# Tuning a nanobody against a Chitinimonas acyl-CoA thioesterase

A lone methionine lies among the many charged side chains of this site, a surface made mostly of β-strands on an acyl-CoA thioesterase from Chitinimonas. Nothing here rests on binding measurements: every structure and outcome is a prediction.

Target sequence: MSHTLHKTVCTFHCDAYGHVNNARYLEFLDEARQSLTDLAWFGSQGIMVVVSRIDIRYVRPAKLGDTLAIETELIELGERHGVLQQLISRDGKTVAMADVTVACLSASSPRPLQLDGELRTRFEAMRKG

Starting nanobody: QVQLQESGGGLVQAGGSLRLSCAASGRTSLLYAIGWYRQAPGKERELVATINNADELKYADSVRGRFTIARDNAKNTVYLQMNSLNPEDTAVYYCNAIRERVRTGKTTHYWGQGTQVTVSS

Co-folded model of the target and the binder:
């Protein structure tokens, strides 16, 4: 299963010079993660998937009219966190790359939930292959 | 989950040229860098050349000016053009790919099976 979202850069993503604002890249990453997330299932369990950290490297700028591909892969799954690596590219060339740390919260627990059972299975499904 | 297949090795006389190819398959989209290492008998494996995802090139001093690395993104293939070969270039040449954590710089390496290059005097 492919974890790729395609996005076309529009005028409201850009500064006056037609270049994508750095904060917009984070929004593109978020949209891609949401496309992988079964919000109905997590909601049914009273679980909120949250981002605790993003480490991003900007390699090449994106511009108005570019078609971006956003790929997402799980690269680490710990006891209470997961790390997704996300790539934004244009025509096979890297635009930005990020490590995104996620966790699961529930009102019934004062700390992030342990990622076991069905929760772990759903995170593992985000590994490519 | 990244597979690398080298080709193009062989026997060549000193002063000659060879072109090595490395075809990458599998989860290649997230690779930070790809390139070539070599290992001569009795020596440690050493870097020859790399190209990263920002198209920055790096060469070992011993091959600078003689070897050229190039990438064909459409074919997911990286080439090493080796010119002015000398007997000291005799080695098994390995294709290498690297994934890197953005936060820490920690790397995971993937290796091909290697291809023999032998330079006769």
């Amino acid at each position: 299963m492919s974890h790729t979202l395609h996005k076309t850069v529009c005028t409201f993503h850009c500064d006056a010079y037609g270049h994508v604002n750095n904060a917009r890249y984070l929004e593109f990453l978020d949209e891609a993660r949401q496309s992988l997330t079964d919000l109905a299932w997590f909601g049914s369990q009273g679980i909120m998937v949250v981002v605790s950290r993003i480490d991003i490297r900007y390699v090449r700028p994106a511009k108005l009219g570019d078609t971006l591909a956003i790929e997402t892969e799980l690269i680490e799954l710990g006891e209470r966190h997961g790390v997704l690596q996300q790539l934004i590219s244009r025509d096979g060339k890297t635009v930005a790359m990020a490590d995104v740390t996620v966790a699961c919260l529930s009102a019934s627990s004062p700390r992030p939930l342990q990622l076991d059972g069905e929760l772990r299975t759903r995170f593992e499904a985000m590994r490519k292959g | 989950q990244v597979q690398l297949q080298e080709s193009g090795g062989g026997l060549v006389q000193a002063g000659g040229s060879l072109r090595l190819s490395c075809a990458a398959s599998g989860r290649t989209s997230l690779l930070y860098a790809i390139g070539w290492y070599r290992q001569a008998p009795g020596k440690e494996r050493e870097l020859v050349a790399t190209i990263n995802n920002a198209d920055e090139l790096k060469y070992a001093d011993s091959v600078r000016g003689r070897f050229t690395i190039a990438r064909d993104n459409a074919k997911n293939t990286v080439y090493l053009q080796m010119n002015s070969l000398n007997p000291e270039d005799t080695a098994v040449y390995y294709c290498n790919a690297i994934r890197e954590r953005v936060r820490t710089g920690k790397t995971t390496h993937y290796w091909g099976q290697g291809t023999q290059v032998t330079v006769s005097s």

Numbering is sequential along each chain and follows no antibody scheme.

## 1. Leu30Tyr

In the starting binder, Leu30 of CDR1 rests against target Glu73 and Leu87. Replacing it with tyrosine is predicted to stabilize the complex, and this candidate becomes the current lead.

Tyr30 keeps both neighbors, adds target Glu71 and Gln85, and hydrogen bonds to the backbone of Glu71 and Thr72. The wider coverage probably outweighs the loss of a hydrogen bond from binder Arg27 to the backbone of target Lys128.

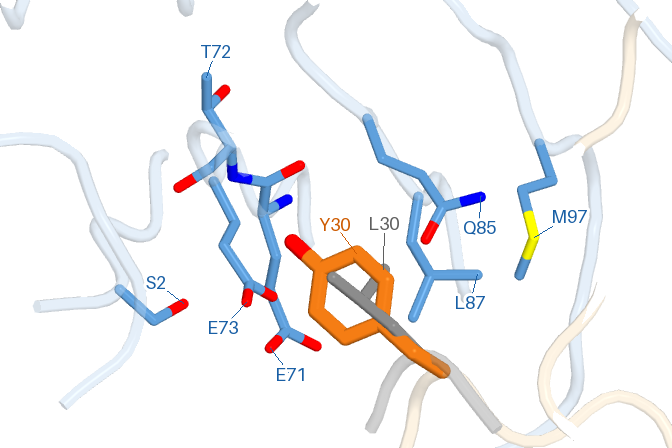
Leu30Tyr, with the old side chain in gray, the new one in orange and target residues including Glu71, Glu73 and Leu87 in blue. The close-ups each come from a single predicted structure, whose polar contacts are dashed; the text goes by what most predictions agree on, which may be fewer bonds.

## 2. Arg101Ile

Arg101 in CDR3 touches target Ile75 and forms salt bridges with Glu76 and Asp99. Isoleucine here is predicted to destabilize the complex, so arginine stays.

Ile101 still meets target Ile75 but cannot pair with either carboxylate. Hydrophobic contact alone seems a poor trade beside these acidic residues.

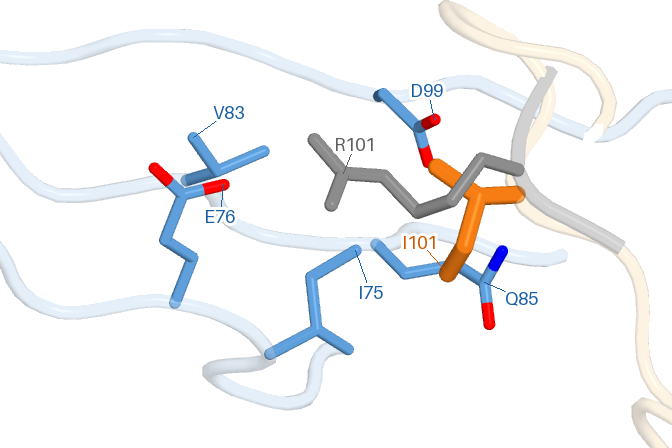
Arg101Ile beside target Ile75, Glu76 and Asp99.

## 3. Val102Ala

Binder Val102 nestles among target Asp55, Ile56, Met97, Ala98 and Asp99, with a backbone hydrogen bond to Asp99. Trimming it to alanine is predicted to destabilize the complex greatly, and the candidate is dropped.

No reliable binding arrangement emerges, so there are no new contacts to inspect. The two methyl groups of valine plausibly fill space that alanine leaves empty.

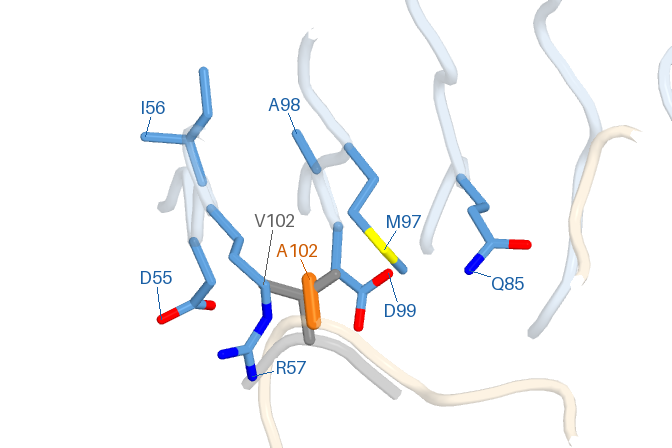
Val102Ala with target Asp55, Ile56, Met97 and Asp99.

## 4. Asp55Thr and Arg101Pro

The binder's own Asp55, in CDR2, pairs with target Arg60, while binder Arg101 contacts target Ile75, Glu76 and Asp99. A large destabilization is predicted when they become threonine and proline, and neither is kept.

The binder cannot be placed with confidence. Both substitutions remove charges that formed salt bridges, and proline may also distort CDR3, but their shares of the damage cannot be separated.

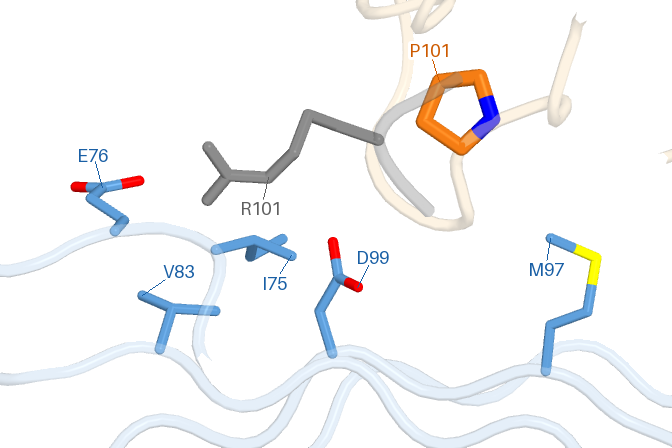
Arg101Pro near target Ile75, Glu76 and Asp99.

## 5. Asn53Trp

Asn53 in CDR2 lies against target Thr94 and makes a backbone hydrogen bond to Arg60. Tryptophan is predicted to destabilize the complex severely, leaving the current lead unchanged.

Trp53 retains the backbone bond but exchanges target Thr94 for Arg57 and Val59. These contacts do not explain so large a penalty, though the bulky ring may fit poorly.

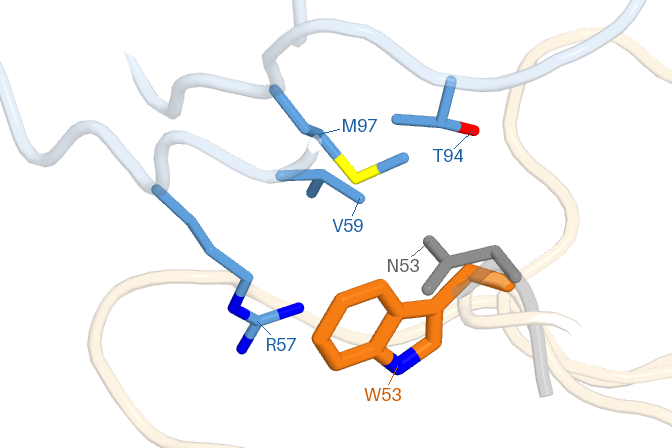
Asn53Trp with target Arg57, Val59 and Thr94.

## 6. Asn53Asp

The same binder asparagine, next to target Thr94 and Arg60, now becomes aspartate. This substitution is predicted to stabilize the complex and joins Tyr30 in the current lead.

Asp53 preserves both contacts and adds a salt bridge to target Arg57, which loses its bridge to binder Glu100. Elsewhere, binder Tyr32 meets target Arg57, binder Tyr30 reaches target Met97, and binder Arg27 regains its bond to target Lys128. The likely advantage is a complementary charge with almost no change in size.

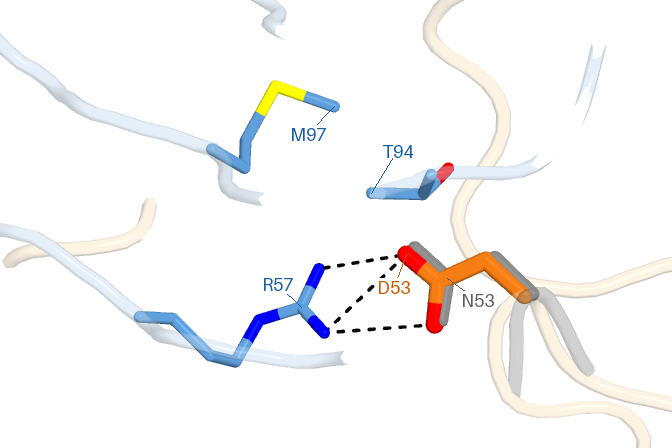
Asn53Asp with target Arg57, Thr94 and Met97.

## 7. Tyr30Phe and Arg99Phe

Binder Tyr30 now spans target Glu71, Glu73, Gln85, Leu87, Met97 and Lys128 and hydrogen bonds to the target backbone. Arg99 in CDR3 has a salt bridge to target Glu73 and a hydrogen bond to Gln85. Phenylalanine at both positions is predicted to stabilize the complex, and the pair is carried forward.

Phe30 gives up the hydrogen bonds but extends its packing to target Thr72 and Gln86. Phe99 makes no lasting target contact, and binder Arg27 lets go of target Lys128. The ring at position 30 may matter more than the hydroxyl, but the contacts do not clearly explain the gain, and neither substitution can be credited alone.

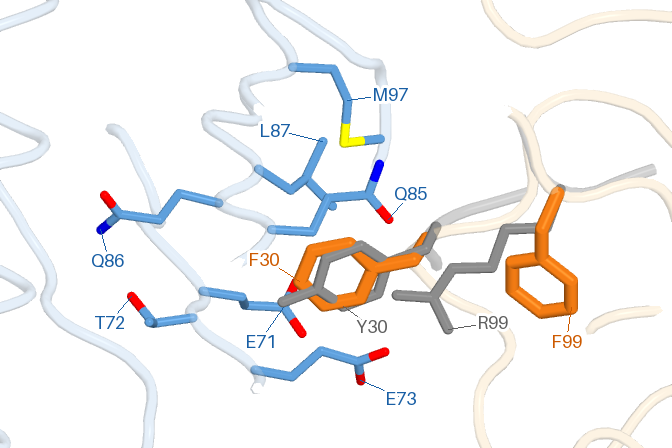
Tyr30Phe and Arg99Phe with target Glu73, Gln85, Leu87 and Met97.

## 8. Arg103Pro

Arg103 in CDR3 touches target Asp55 and, despite their like charge, target Arg53, while its backbone bonds to Asp99. With proline, the complex is predicted to be less stable, so the candidate is set aside.

Pro103 keeps only the contact with target Asp55. Proline has no backbone NH to donate, and the lost bond and packing probably cost more than relieving the repulsion saves.

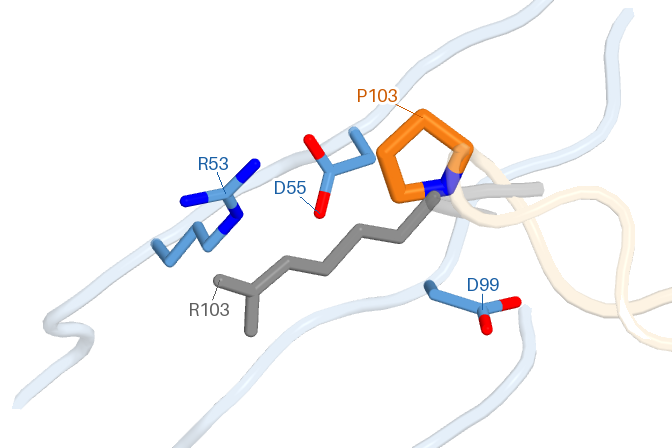
Arg103Pro beside target Arg53, Asp55 and Asp99.

## 9. Ser29Tyr

Ser29 in CDR1 hydrogen bonds to target Glu71. The prediction for tyrosine is a destabilized complex, and serine remains.

Tyr29 leans on the same glutamate without bonding to it. Its hydroxyl presumably sits too far from the backbone to stand in for that of serine.

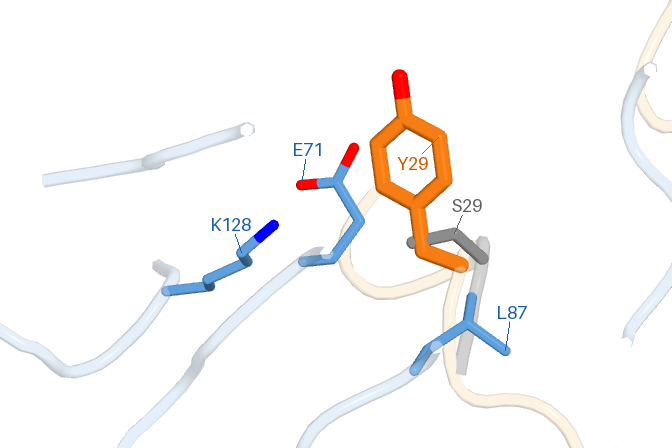
Ser29Tyr near target Glu71, Leu87 and Lys128.

## 10. Arg27Trp

Arg27 in CDR1 lies along target Glu73 and forms a salt bridge with it. Substituting tryptophan is predicted to destabilize the complex, so the current lead stands.

Trp27 still touches that glutamate and hydrogen bonds to it. A neutral donor appears to be an incomplete replacement for a positive charge.

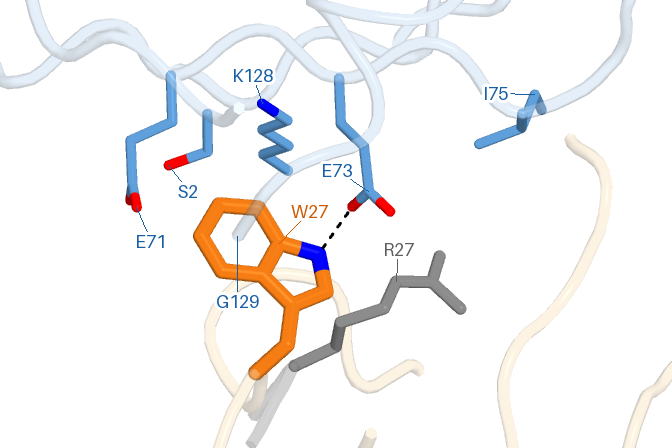
Arg27Trp with target Glu73, Ile75 and Lys128.

## 11. Phe30Ile and Arg101Ser

Binder Phe30 covers target residues 71 to 73 and 85 to 87, plus Met97 and Lys128. Binder Arg101 now contacts target Ile75 and pairs with Glu76. Together, isoleucine and serine are predicted to destabilize the complex sharply, and both are discarded.

Ile30 reaches only target Gln85 and Met97, and Ser101 merely grazes Asp99. Binder Arg103 picks up the bridge to target Glu76, but binder Ser29, Tyr32 and Asp53 each lose a contact. Shrinking both side chains seems to unsettle the wider interface.

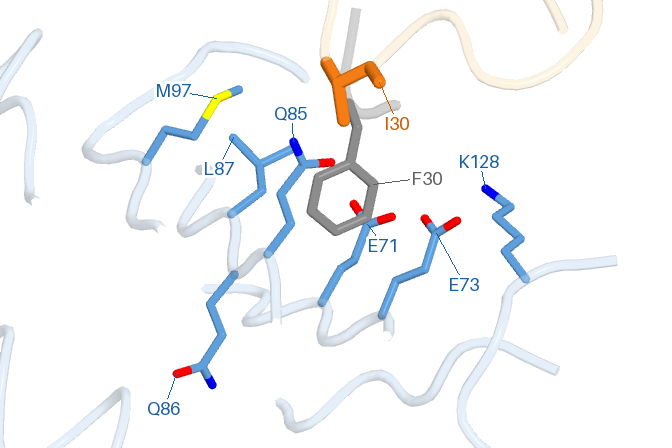
Phe30Ile with target Glu73, Gln85, Leu87 and Met97.

## 12. Val102Ala

This substitution returns in a binder that now carries Phe30, Asp53 and Phe99. Val102 still sits among target Asp55, Ile56 and residues 97 to 99. Alanine is again predicted to destabilize the complex, though by less than in candidate 3, and valine is retained.

Ala102 holds on to target Asp55 and Asp99, including the backbone bond, but loses Ile56, Met97 and Ala98. That points to side-chain packing as valine's contribution.

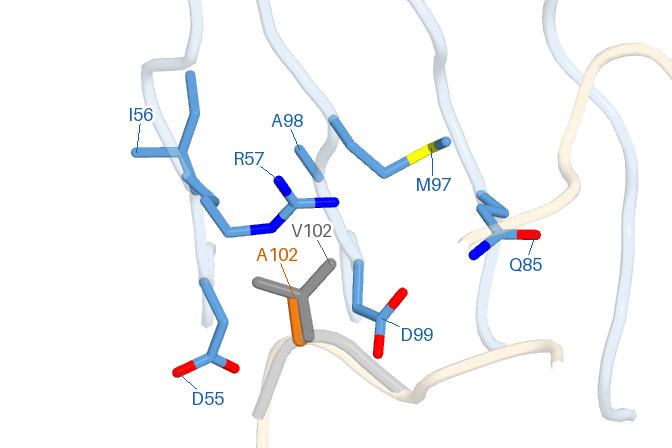
Val102Ala among target Asp55, Ile56, Met97, Ala98 and Asp99.

## 13. Phe30Leu and Tyr32Gln

Binder Phe30, on the patch around target Leu87 and Met97, reverts to leucine, while binder Tyr32, which rests on target Arg57, becomes glutamine. The predicted result is a strongly destabilized complex, and the candidate goes no further.

No dependable pose is found. Losing two aromatic surfaces from CDR1 is a plausible cause, although Tyr32 is never changed alone.

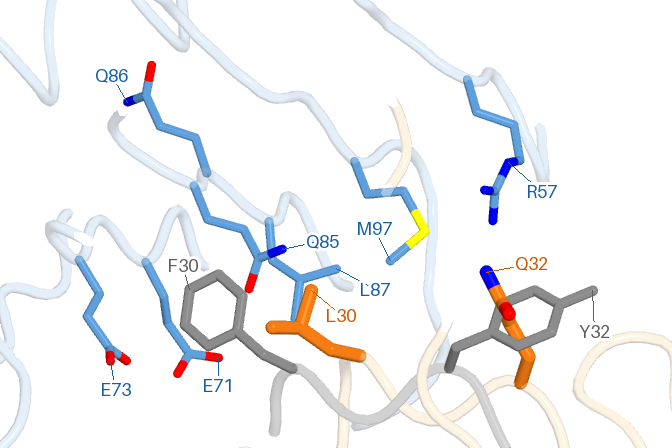
Phe30Leu and Tyr32Gln with target Arg57, Leu87 and Met97.

## 14. Arg27Lys

Binder Arg27, lying against target Glu73 and paired with it, becomes lysine. Predicted stability is essentially unchanged, and the current lead keeps arginine.

Lys27 preserves the salt bridge without the packing. Taken with the tryptophan result, this suggests that charge is what counts here.

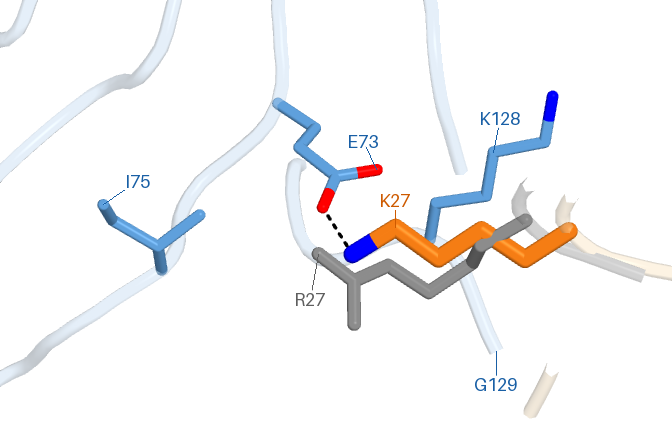
Arg27Lys near target Glu73, Ile75 and Lys128.

## 15. Glu100Trp and Arg103Trp

In the current lead, Glu100 of CDR3 again pairs with target Arg57 and makes a backbone hydrogen bond to Gln85. Binder Arg103 contacts target Arg53, Asp55 and Asp99. Two tryptophans are predicted to destabilize the complex by a wide margin, and neither is adopted.

Trp100 touches target Arg57 but loses both polar interactions, and binder Val102 slips off target Ala98. Trp103 keeps the packing and backbone bond of arginine. Position 100 therefore looks the likelier cause, but this candidate cannot establish that.

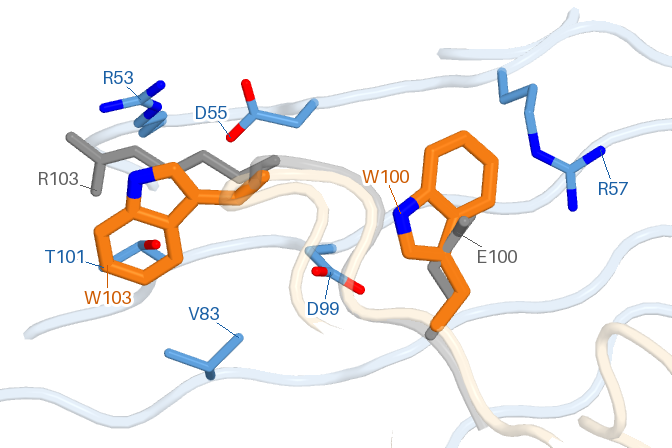
Glu100Trp and Arg103Trp with target Arg53, Asp55, Arg57 and Asp99.

## What this target wants from a binder

The best design is candidate 7, which carries Leu30Phe, Asn53Asp and Arg99Phe. Its interface is modelled with confidence, and its complex is predicted to be far more stable than the starting one.

Final nanobody: QVQLQESGGGLVQAGGSLRLSCAASGRTSFLYAIGWYRQAPGKERELVATINDADELKYADSVRGRFTIARDNAKNTVYLQMNSLNPEDTAVYYCNAIFERVRTGKTTHYWGQGTQVTVSS

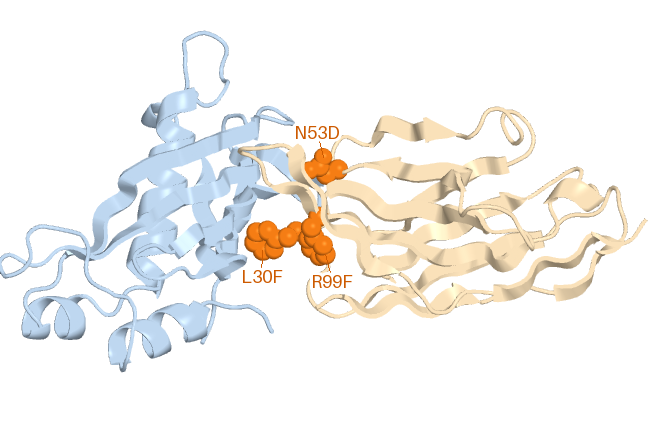
The whole final complex, with the target in pale blue, the binder in pale orange and side chains that differ from the start as orange spheres.

The predictions favor two packing anchors on the binder, both reaching target Met97: an aromatic ring at position 30 and valine at 102. Around them, they favor complementary charge, with arginine or lysine at 27 for target Glu73, aspartate at 53 for target Arg57, and arginine at 101 for target Glu76. Serine suits position 29, and position 103 appears to need a backbone that can bond to target Asp99.

Support for binder Tyr32, Asp55, Phe99 and Glu100 is weaker, since each changes only as part of a pair. The predictions argue against shrinking either anchor, putting proline at the tested CDR3 positions, or placing bulky aromatics at binder positions 27, 29 and 53.